# A minibinder for a bacterial metallohydrolase

The target is a metallohydrolase from Pseudomonadota, or possibly one domain of it. Its binding site centres on an N-terminal β-strand, with neighbouring strands, loops and a helix around it.

Target sequence: MAAKVTFFQVGNGDMTLVRLADTQGTSILTDVHIRSAADDPKDDTPDVASALRNRLKYDNNDRPFVDVFMLSHPDQDHCGGLRKHFWLGRPEDYPDDHLKRSEKRIIIRELWSSPLIFRRRSKNHTLCEDAQAFNTEARRRVKYWREHGYAFSGNRIR

The starting minibinder, 88 residues long: NDSASDLTAVEVEIENLNGPDQITRGRAEFVDDRAVVRITVIQENGRPAIITVVVDVLESGDLFIRFSADASSPLEVYVRIRIVRRRN

Modelled complex:
């Protein structure tokens, strides 16, 4: 069976969702660029946050999730909106269960990180806040794996 | 001369889901453990977009596949990928 690939309308940058044809419908999101203007319903900017959520599965706790998130580049065009729309922390600390689905942050079951992301230090004197948050969460999941010898949904990294 | 070095090409088939009914195919050979297939599709707005499929061969022998597009309107497709190997 064919994989389903969605290329979101983000302008500069990339935001791509892959849905595999496996039995679970594994979802892989590569990069995110959700600008503040895209969240305003009166703005002409495409509402990619809603487009993404409409394509996601929900777990047994009614939380939206992607099976895998991967960041290809640490530039704002590739990670913008990450902190606002995704939960970067331990699953047991998830704070949005009282919110309606459109306002809940999206869980990342497994985080994939390219070694190239961490080697661009000389070109980028500072990382944007969303890239810093990605790096912090990646480090948390590496530490979790080292301490427990395994990790499950919300604590996994490749 | 392991099995990963026997990969020769990647063939990609794209079925456009939210524009004109079309199936488009592309092929690229591996160069330095990477194949890049670029396929032009017609978007719902009638303008062309280029879908880029990058296949990397990792040190483990696994394949890492990435997708991107320069779409000016929402673009959703089915993708089928075939890896071409040397027969020996």
């Amino acid at each position: 069976m064919a994989a389903k690939v969605t290329f979101f309308q983000v302008g500069n940058g990339d935001m791509t969702l892959v849905r595999l044809a496996d039995t679970q419908g594994t979802s892989i999101l590569t990069d995110v660029h959700i600008r503040s203007a895209a969240d305003d319903p009166k703005d002409d900017t495409p509402d990619v946050a809603s487009a993404l959520r409409n394509r996601l599965k929900y777990d047994n706790n009614d939380r939206p999730f992607v099976d895998v998130f991967m960041l290809s580049h640490p530039d704002q065009d590739h990670c913008g909106g990450l902190r606002k729309h995704f939960w970067l922390g331990r699953p047991e600390d998830y704070p949005d269960d009282h919110l309606k689905r459109s306002e809940k942050r999206i869980i990342i079951r497994e985080l994939w990180s390219s070694p190239l992301i961490f080697r661009r230090r000389s070109k980028n004197h500072t990382l944007c806040e969303d890239a810093q948050a990605f790096n912090t969460e990646a480090r948390r999941r590496v530490k979790y794996w080292r301490e427990h010898g395994y990790a499950f949904s919300g604590n996994r990294i490749r | 001369n392991d099995s990963a070095s026997d990969l020769t090409a990647v063939e990609v088939e794209i079925e456009n889901l939210n524009g004109p009914d079309q199936i488009t195919r592309g092929r690229a050979e591996f160069v330095d453990d990477r194949a890049v297939v670029r396929i032009t599709v017609i978007q719902e707005n009638g303008r062309p977009a280029i879908i880029t499929v990058v296949v990397d061969v990792l040190e483990s022998g696994d394949l890492f596949i990435r997708f991107s597009a320069d779409a000016s309107s929402p673009l959703e497709v089915y993708v089928r990928i075939r890896i071409v190997r040397r027969r020996n």

Every structure here is predicted, and every binding outcome is computed from those structures rather than measured.

Initially, binder strand 6 pairs with the target's strand: Leu75, Val77 and Val79 make backbone hydrogen bonds to target Phe7, Val5 and Ala3, respectively. From binder strand 5, Phe67 rests on target Val5, Phe7 and Val18, and Phe64 on target Met70 and Trp112. Each variant is made from, and compared with, the incumbent, the best design so far.

## Strands 5 and 6

How would Val79→Pro change the binder's engagement with the target? Predicted engagement stays about the same, so the starting design remains the incumbent. Proline, which has no amide hydrogen, loses the backbone bond to target Ala3 but still touches Val5. That bond may be dispensable, or offset by a new one between binder Phe67 and target Thr16.

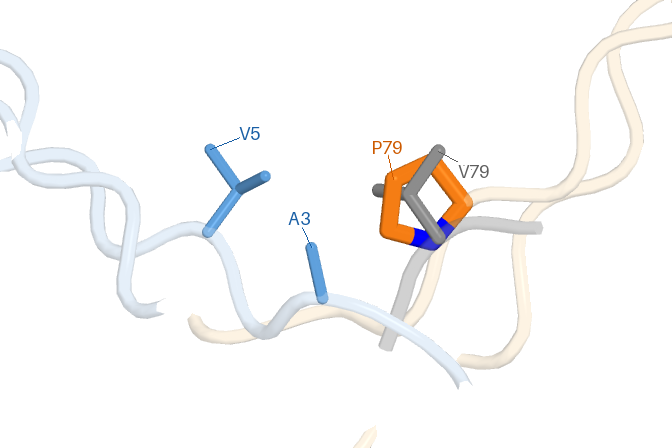
Val79→Pro beside target Ala3 and Val5, with the old side chain gray, the new one orange and target residues blue. Dashes in these pictures mark polar contacts in a single prediction; the text goes by what most predictions agree on, which may be fewer bonds.

Is binding up, down or flat after Phe64→Leu, Pro74→Met, Leu75→Ala and Val77→Ala? Down, in the prediction. The original residues meet target Met70, Trp112, Gln9, Phe7 and Val5, but the variant cannot be placed reliably. Shrinking three hydrophobic side chains plausibly removes support, though no single mutation can be blamed.

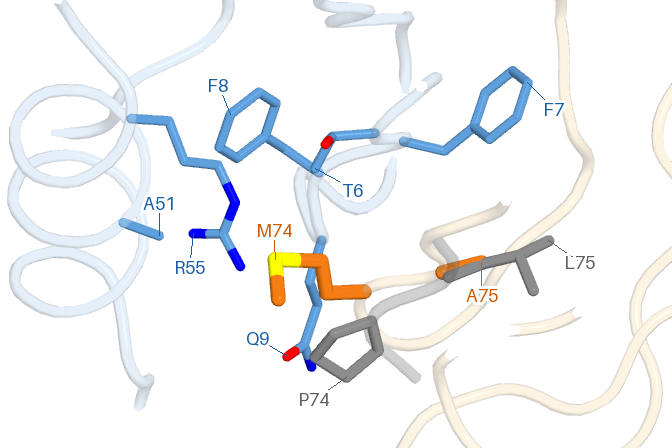
Pro74→Met and Leu75→Ala, with target Phe7, Gln9 and Arg55.

True or false: Phe64→Leu, Ala69→Leu, Leu75→Ser and Glu76→Tyr together strengthen binding. False; predicted binding is far weaker, and no dependable bound arrangement emerges. The mutations alter two residues touching target Phe7, remove the ring against Met70 and Trp112, and erase the charge paired with Arg55. Any of these could contribute.

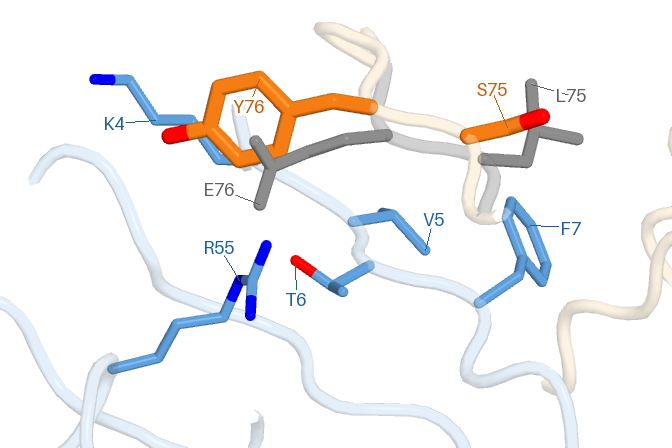
Glu76→Tyr and Leu75→Ser, with target Lys4, Thr6, Phe7 and Arg55.

Are Ser68→Ala, Ser73→Tyr, Leu75→Gln and Glu76→Arg expected to increase affinity? No; little change is expected. Binder positions 68 and 73 stay peripheral, and Gln75 keeps leucine's backbone bond and packing with target Phe7. Arg76 replaces the salt bridge to target Arg55 with a like charge. New contacts elsewhere, including a backbone bond from binder Ile81 to target Met1, may compensate.

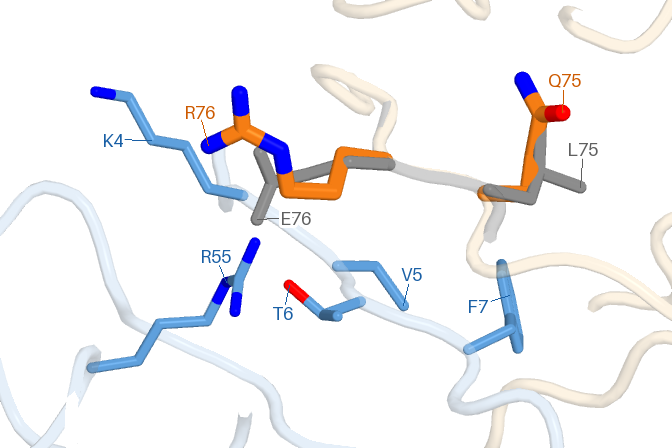
Glu76→Arg and Leu75→Gln near target Thr6, Phe7 and Arg55.

Relative to the incumbent, is the Ser68→Val variant a tighter or a looser binder? Neither; modelled affinity is about equal. Valine, like serine, only grazes target Phe7 and Asp14, which suggests that a small side chain here contributes little, polar or not.

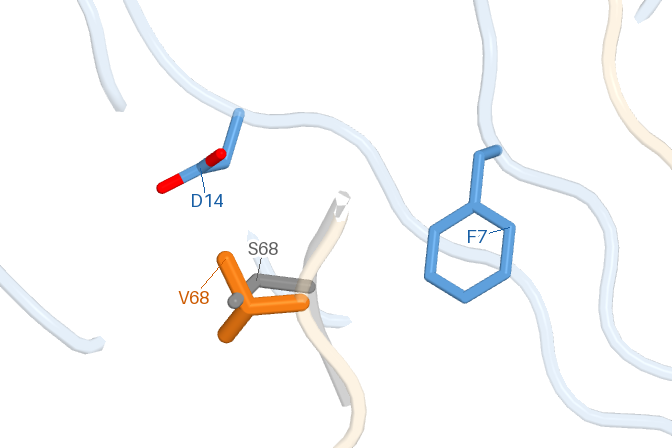
Ser68→Val beside target Phe7 and Asp14.

Would discarding Val79→Trp mean missing a better binder? No; predicted binding declines. Tryptophan keeps the backbone bond to target Ala3 and lies against both Ala3 and Val5, while binder Glu76 loses its packing with target Lys4. The bulky ring may strain the strand pairing despite its added contact.

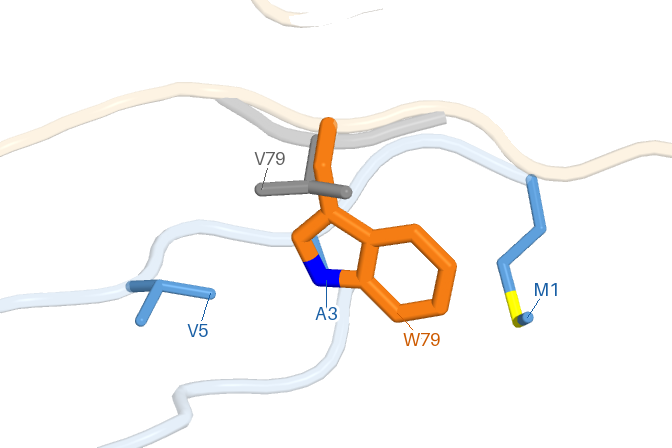
Val79→Trp with target Met1, Ala3 and Val5.

What does Arg66→Met do to engagement? It leaves computed engagement essentially unchanged. Arginine brushes target Met70, and methionine just as lightly brushes target Thr30 and Ser72. Neither side chain seems to hold much of this interface.

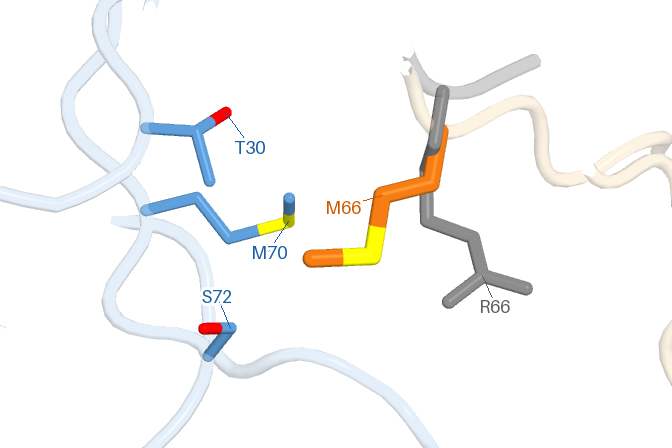
Arg66→Met near target Thr30, Met70 and Ser72.

Does binding go up, go down or stay flat with Val77→Thr? It is predicted to go down. Threonine retains the backbone pairing with target Val5 and adds another hydrogen bond to that backbone, so the contacts do not explain the decline. One possibility is that burying a hydroxyl costs more than the new bond repays.

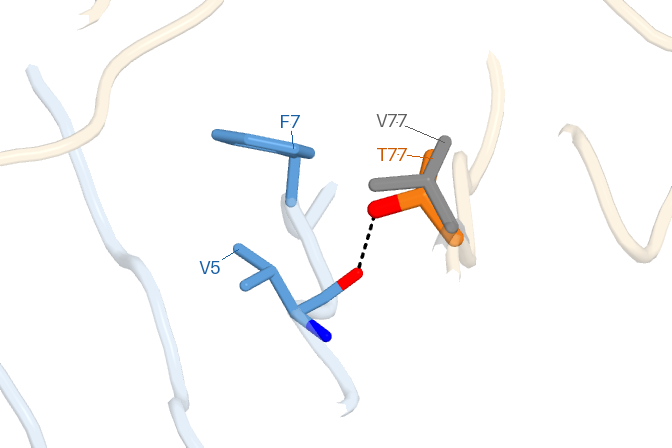
Val77→Thr beside target Val5 and Phe7.

True or false: Ala69→Ser, Pro74→Val, Leu75→Pro and Val79→Pro strengthen binding. False; modelled binding is much weaker, and the starting design is still the incumbent. The variant's position on the target is uncertain. Prolines now replace the residues that pair with target Phe7 and Ala3, which could undo the shared sheet, although Val79→Pro alone is tolerated.

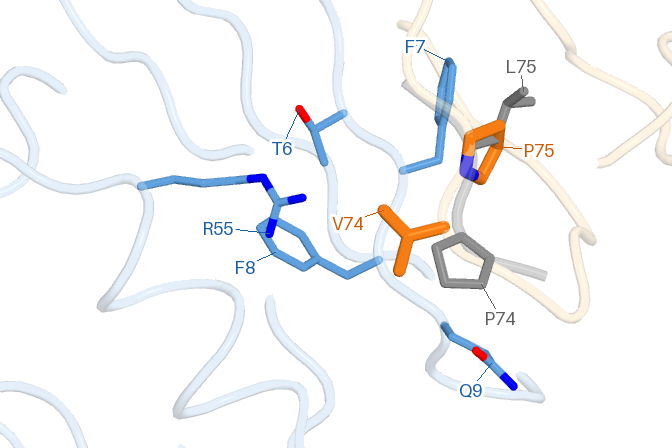
Leu75→Pro and Pro74→Val, with target Thr6, Phe7 and Gln9.

## In and around the connecting loop

Is Ala71→His expected to increase affinity? Yes, an increase is expected, and this variant becomes the incumbent. In the loop between binder strands 5 and 6, alanine makes no lasting target contact. Histidine lies against target Phe7 and hydrogen-bonds to the backbone of Phe8, so its polar ring appears to suit both. Farther away, binder Ile65 and Ile81 gain contacts with target Met1, and Tyr78 with target Ala3.

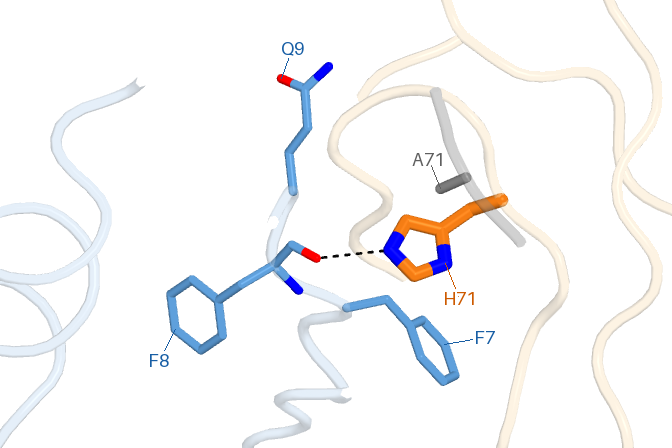
Ala71→His beside target Phe7, Phe8 and Gln9.

Is the Ala69→Asn variant tighter or looser than the incumbent? Looser, by prediction. This strand 5 position still touches target Phe7, but binder His71 loses both its Phe7 packing and its bond to target Phe8. The larger, polar asparagine probably displaces the histidine.

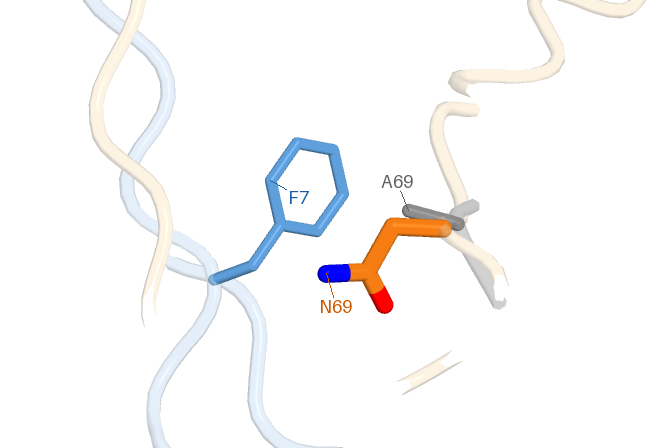
Ala69→Asn next to target Phe7.

Would passing over Pro74→Glu mean missing a better binder? Yes; it is predicted to bind better, and Glu74 joins His71 in the incumbent. This loop position exchanges proline's contact with target Gln9 for a salt bridge to Arg55. A negative charge seems well placed beside that positive residue on the target's helix.

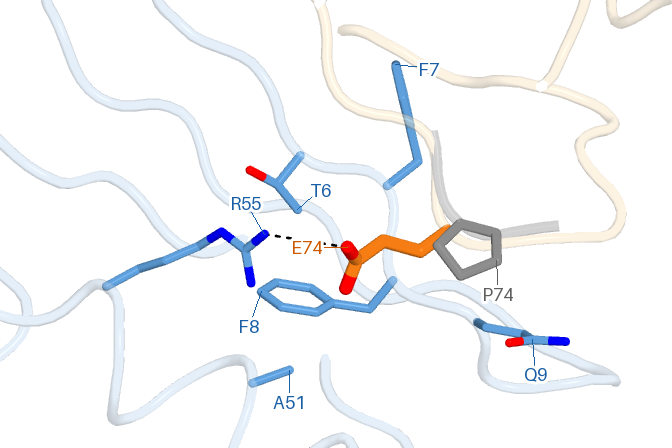
Pro74→Glu with target Gln9, Ala51 and Arg55.

How would Phe67→Leu, Ala69→Asn, Glu74→Tyr and Glu76→Tyr change engagement? They greatly weaken predicted engagement. Leu67 scarcely reaches target Val5 and Phe7, where phenylalanine sits closely. Both salt bridges to target Arg55 disappear, although Tyr74 hydrogen-bonds to it. Binder His71 again loses its contacts, as with Ala69→Asn alone. The losses probably add up, but their shares are unknown.

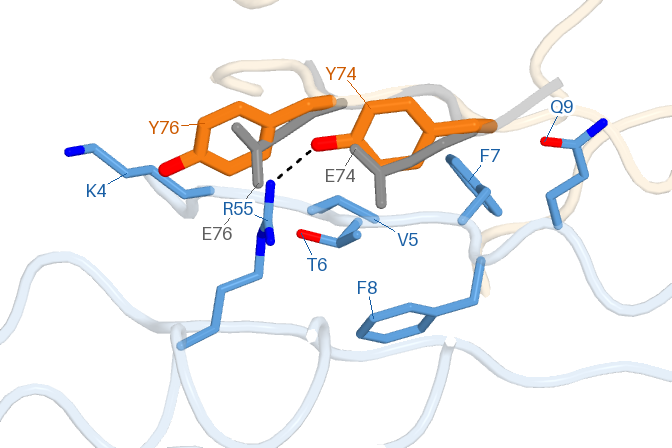
Glu74→Tyr and Glu76→Tyr near target Lys4, Thr6 and Arg55.

## The flanks of the paired strands

Up, down or flat: where does Tyr78→Asn leave binding? About flat in the model, so the incumbent stays. On strand 6, tyrosine covers target Ala2, Ala3 and Lys4, whereas asparagine only skims the last two. The ring's packing apparently adds little.

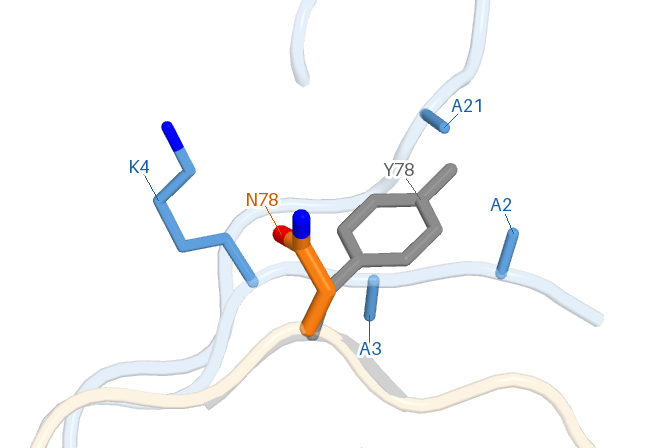
Tyr78→Asn beside target Ala2, Ala3 and Lys4.

True or false: Asp2→Leu, Val36→Thr, Ile65→Pro and Tyr78→Asn strengthen binding. True; predicted binding improves, and all four are carried forward. Binder positions 2, in helix 1, and 36, in strand 3, have no stable target contact before or after. Pro65 touches target Met1 as isoleucine does, Asn78 again gives up packing, and His71 now also rests on target Phe8. These contacts do not clearly explain the gain. Since Tyr78→Asn alone is neutral, at least one other mutation presumably matters.

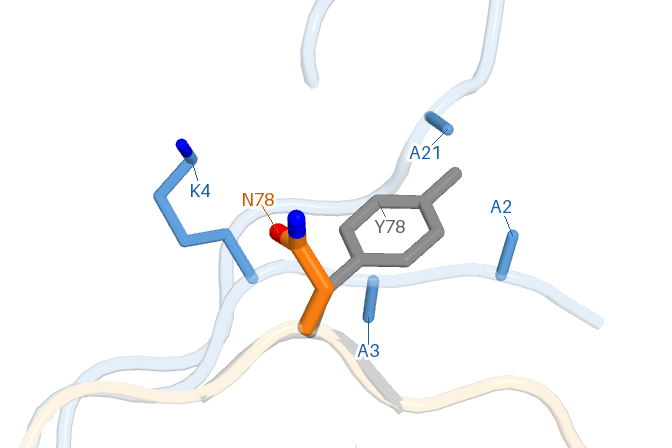
Tyr78→Asn, one of the four mutations, with target Ala2, Ala3, Lys4 and Ala21.

Should Ser68→Leu be expected to raise affinity? No; a decrease is expected. Serine only brushes target Phe7, while leucine presses against Asp14. Its neighbours Arg66 and Phe67 gain contacts, but binder Leu17, Pro65 and Val79 lose their packing with target Lys4, Met1 and Val5. Given that valine is tolerated in the starting design, the longer hydrophobic chain beside a charged residue may shift the binder.

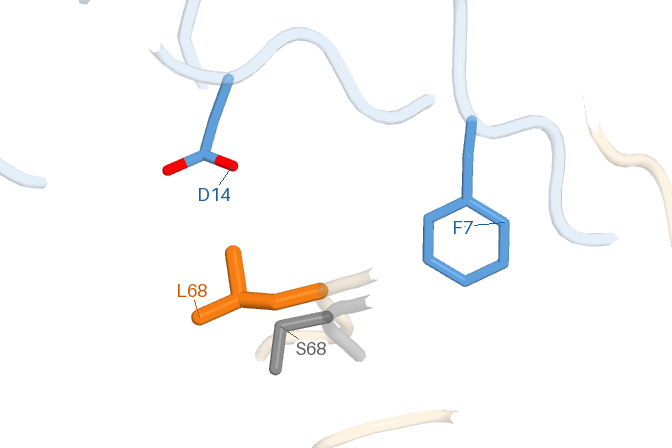
Ser68→Leu beside target Phe7 and Asp14.

Compared with the incumbent, does the Leu17→His variant bind more tightly or more loosely? Neither; predicted affinity is similar, and the incumbent keeps Leu17. This loop leucine touches target Lys4, whereas histidine makes no persistent contact, so the interaction appears minor.

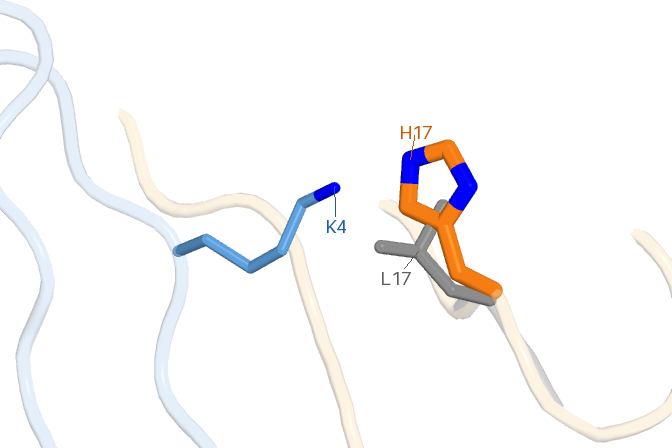
Leu17→His with target Lys4.

## The whole interface

The best design carries Asp2→Leu, Val36→Thr, Ile65→Pro, Ala71→His, Pro74→Glu and Tyr78→Asn. It is predicted to bind far better than the start, and its interface is modelled with confidence.

Its sequence: NLSASDLTAVEVEIENLNGPDQITRGRAEFVDDRATVRITVIQENGRPAIITVVVDVLESGDLFPRFSADHSSELEVNVRIRIVRRRN

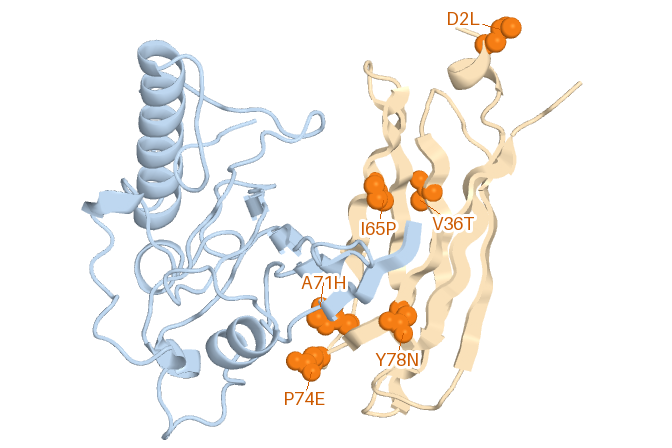
The final complex, with the target pale blue, the binder pale orange and side chains that differ from the start as orange spheres.

The predictions favor a binder that extends the target's sheet, with positions 75, 77, 79 and 81 pairing with target Phe7, Val5, Ala3 and Met1. Compact, nonpolar side chains suit 77 and 79. Alongside, binder Phe64 and Phe67 cover hydrophobic patches, although the case for keeping them rests on combined mutations.

In the connecting loop, the predictions favor histidine at 71, against target Phe7 and Phe8, with a small alanine at 69 apparently leaving it room. They also favor glutamate at 74, facing target Arg55. Binder Glu76 bridges target Arg19 and Arg55 in the best design, but its charge is not shown to be essential. Binder positions 17, 66 and 78 look more permissive.

By the same predictions, the changes to avoid are threonine at 77, tryptophan at 79, asparagine at 69, leucine at 68, and combinations that strip away several packing contacts or strand-pairing bonds at once.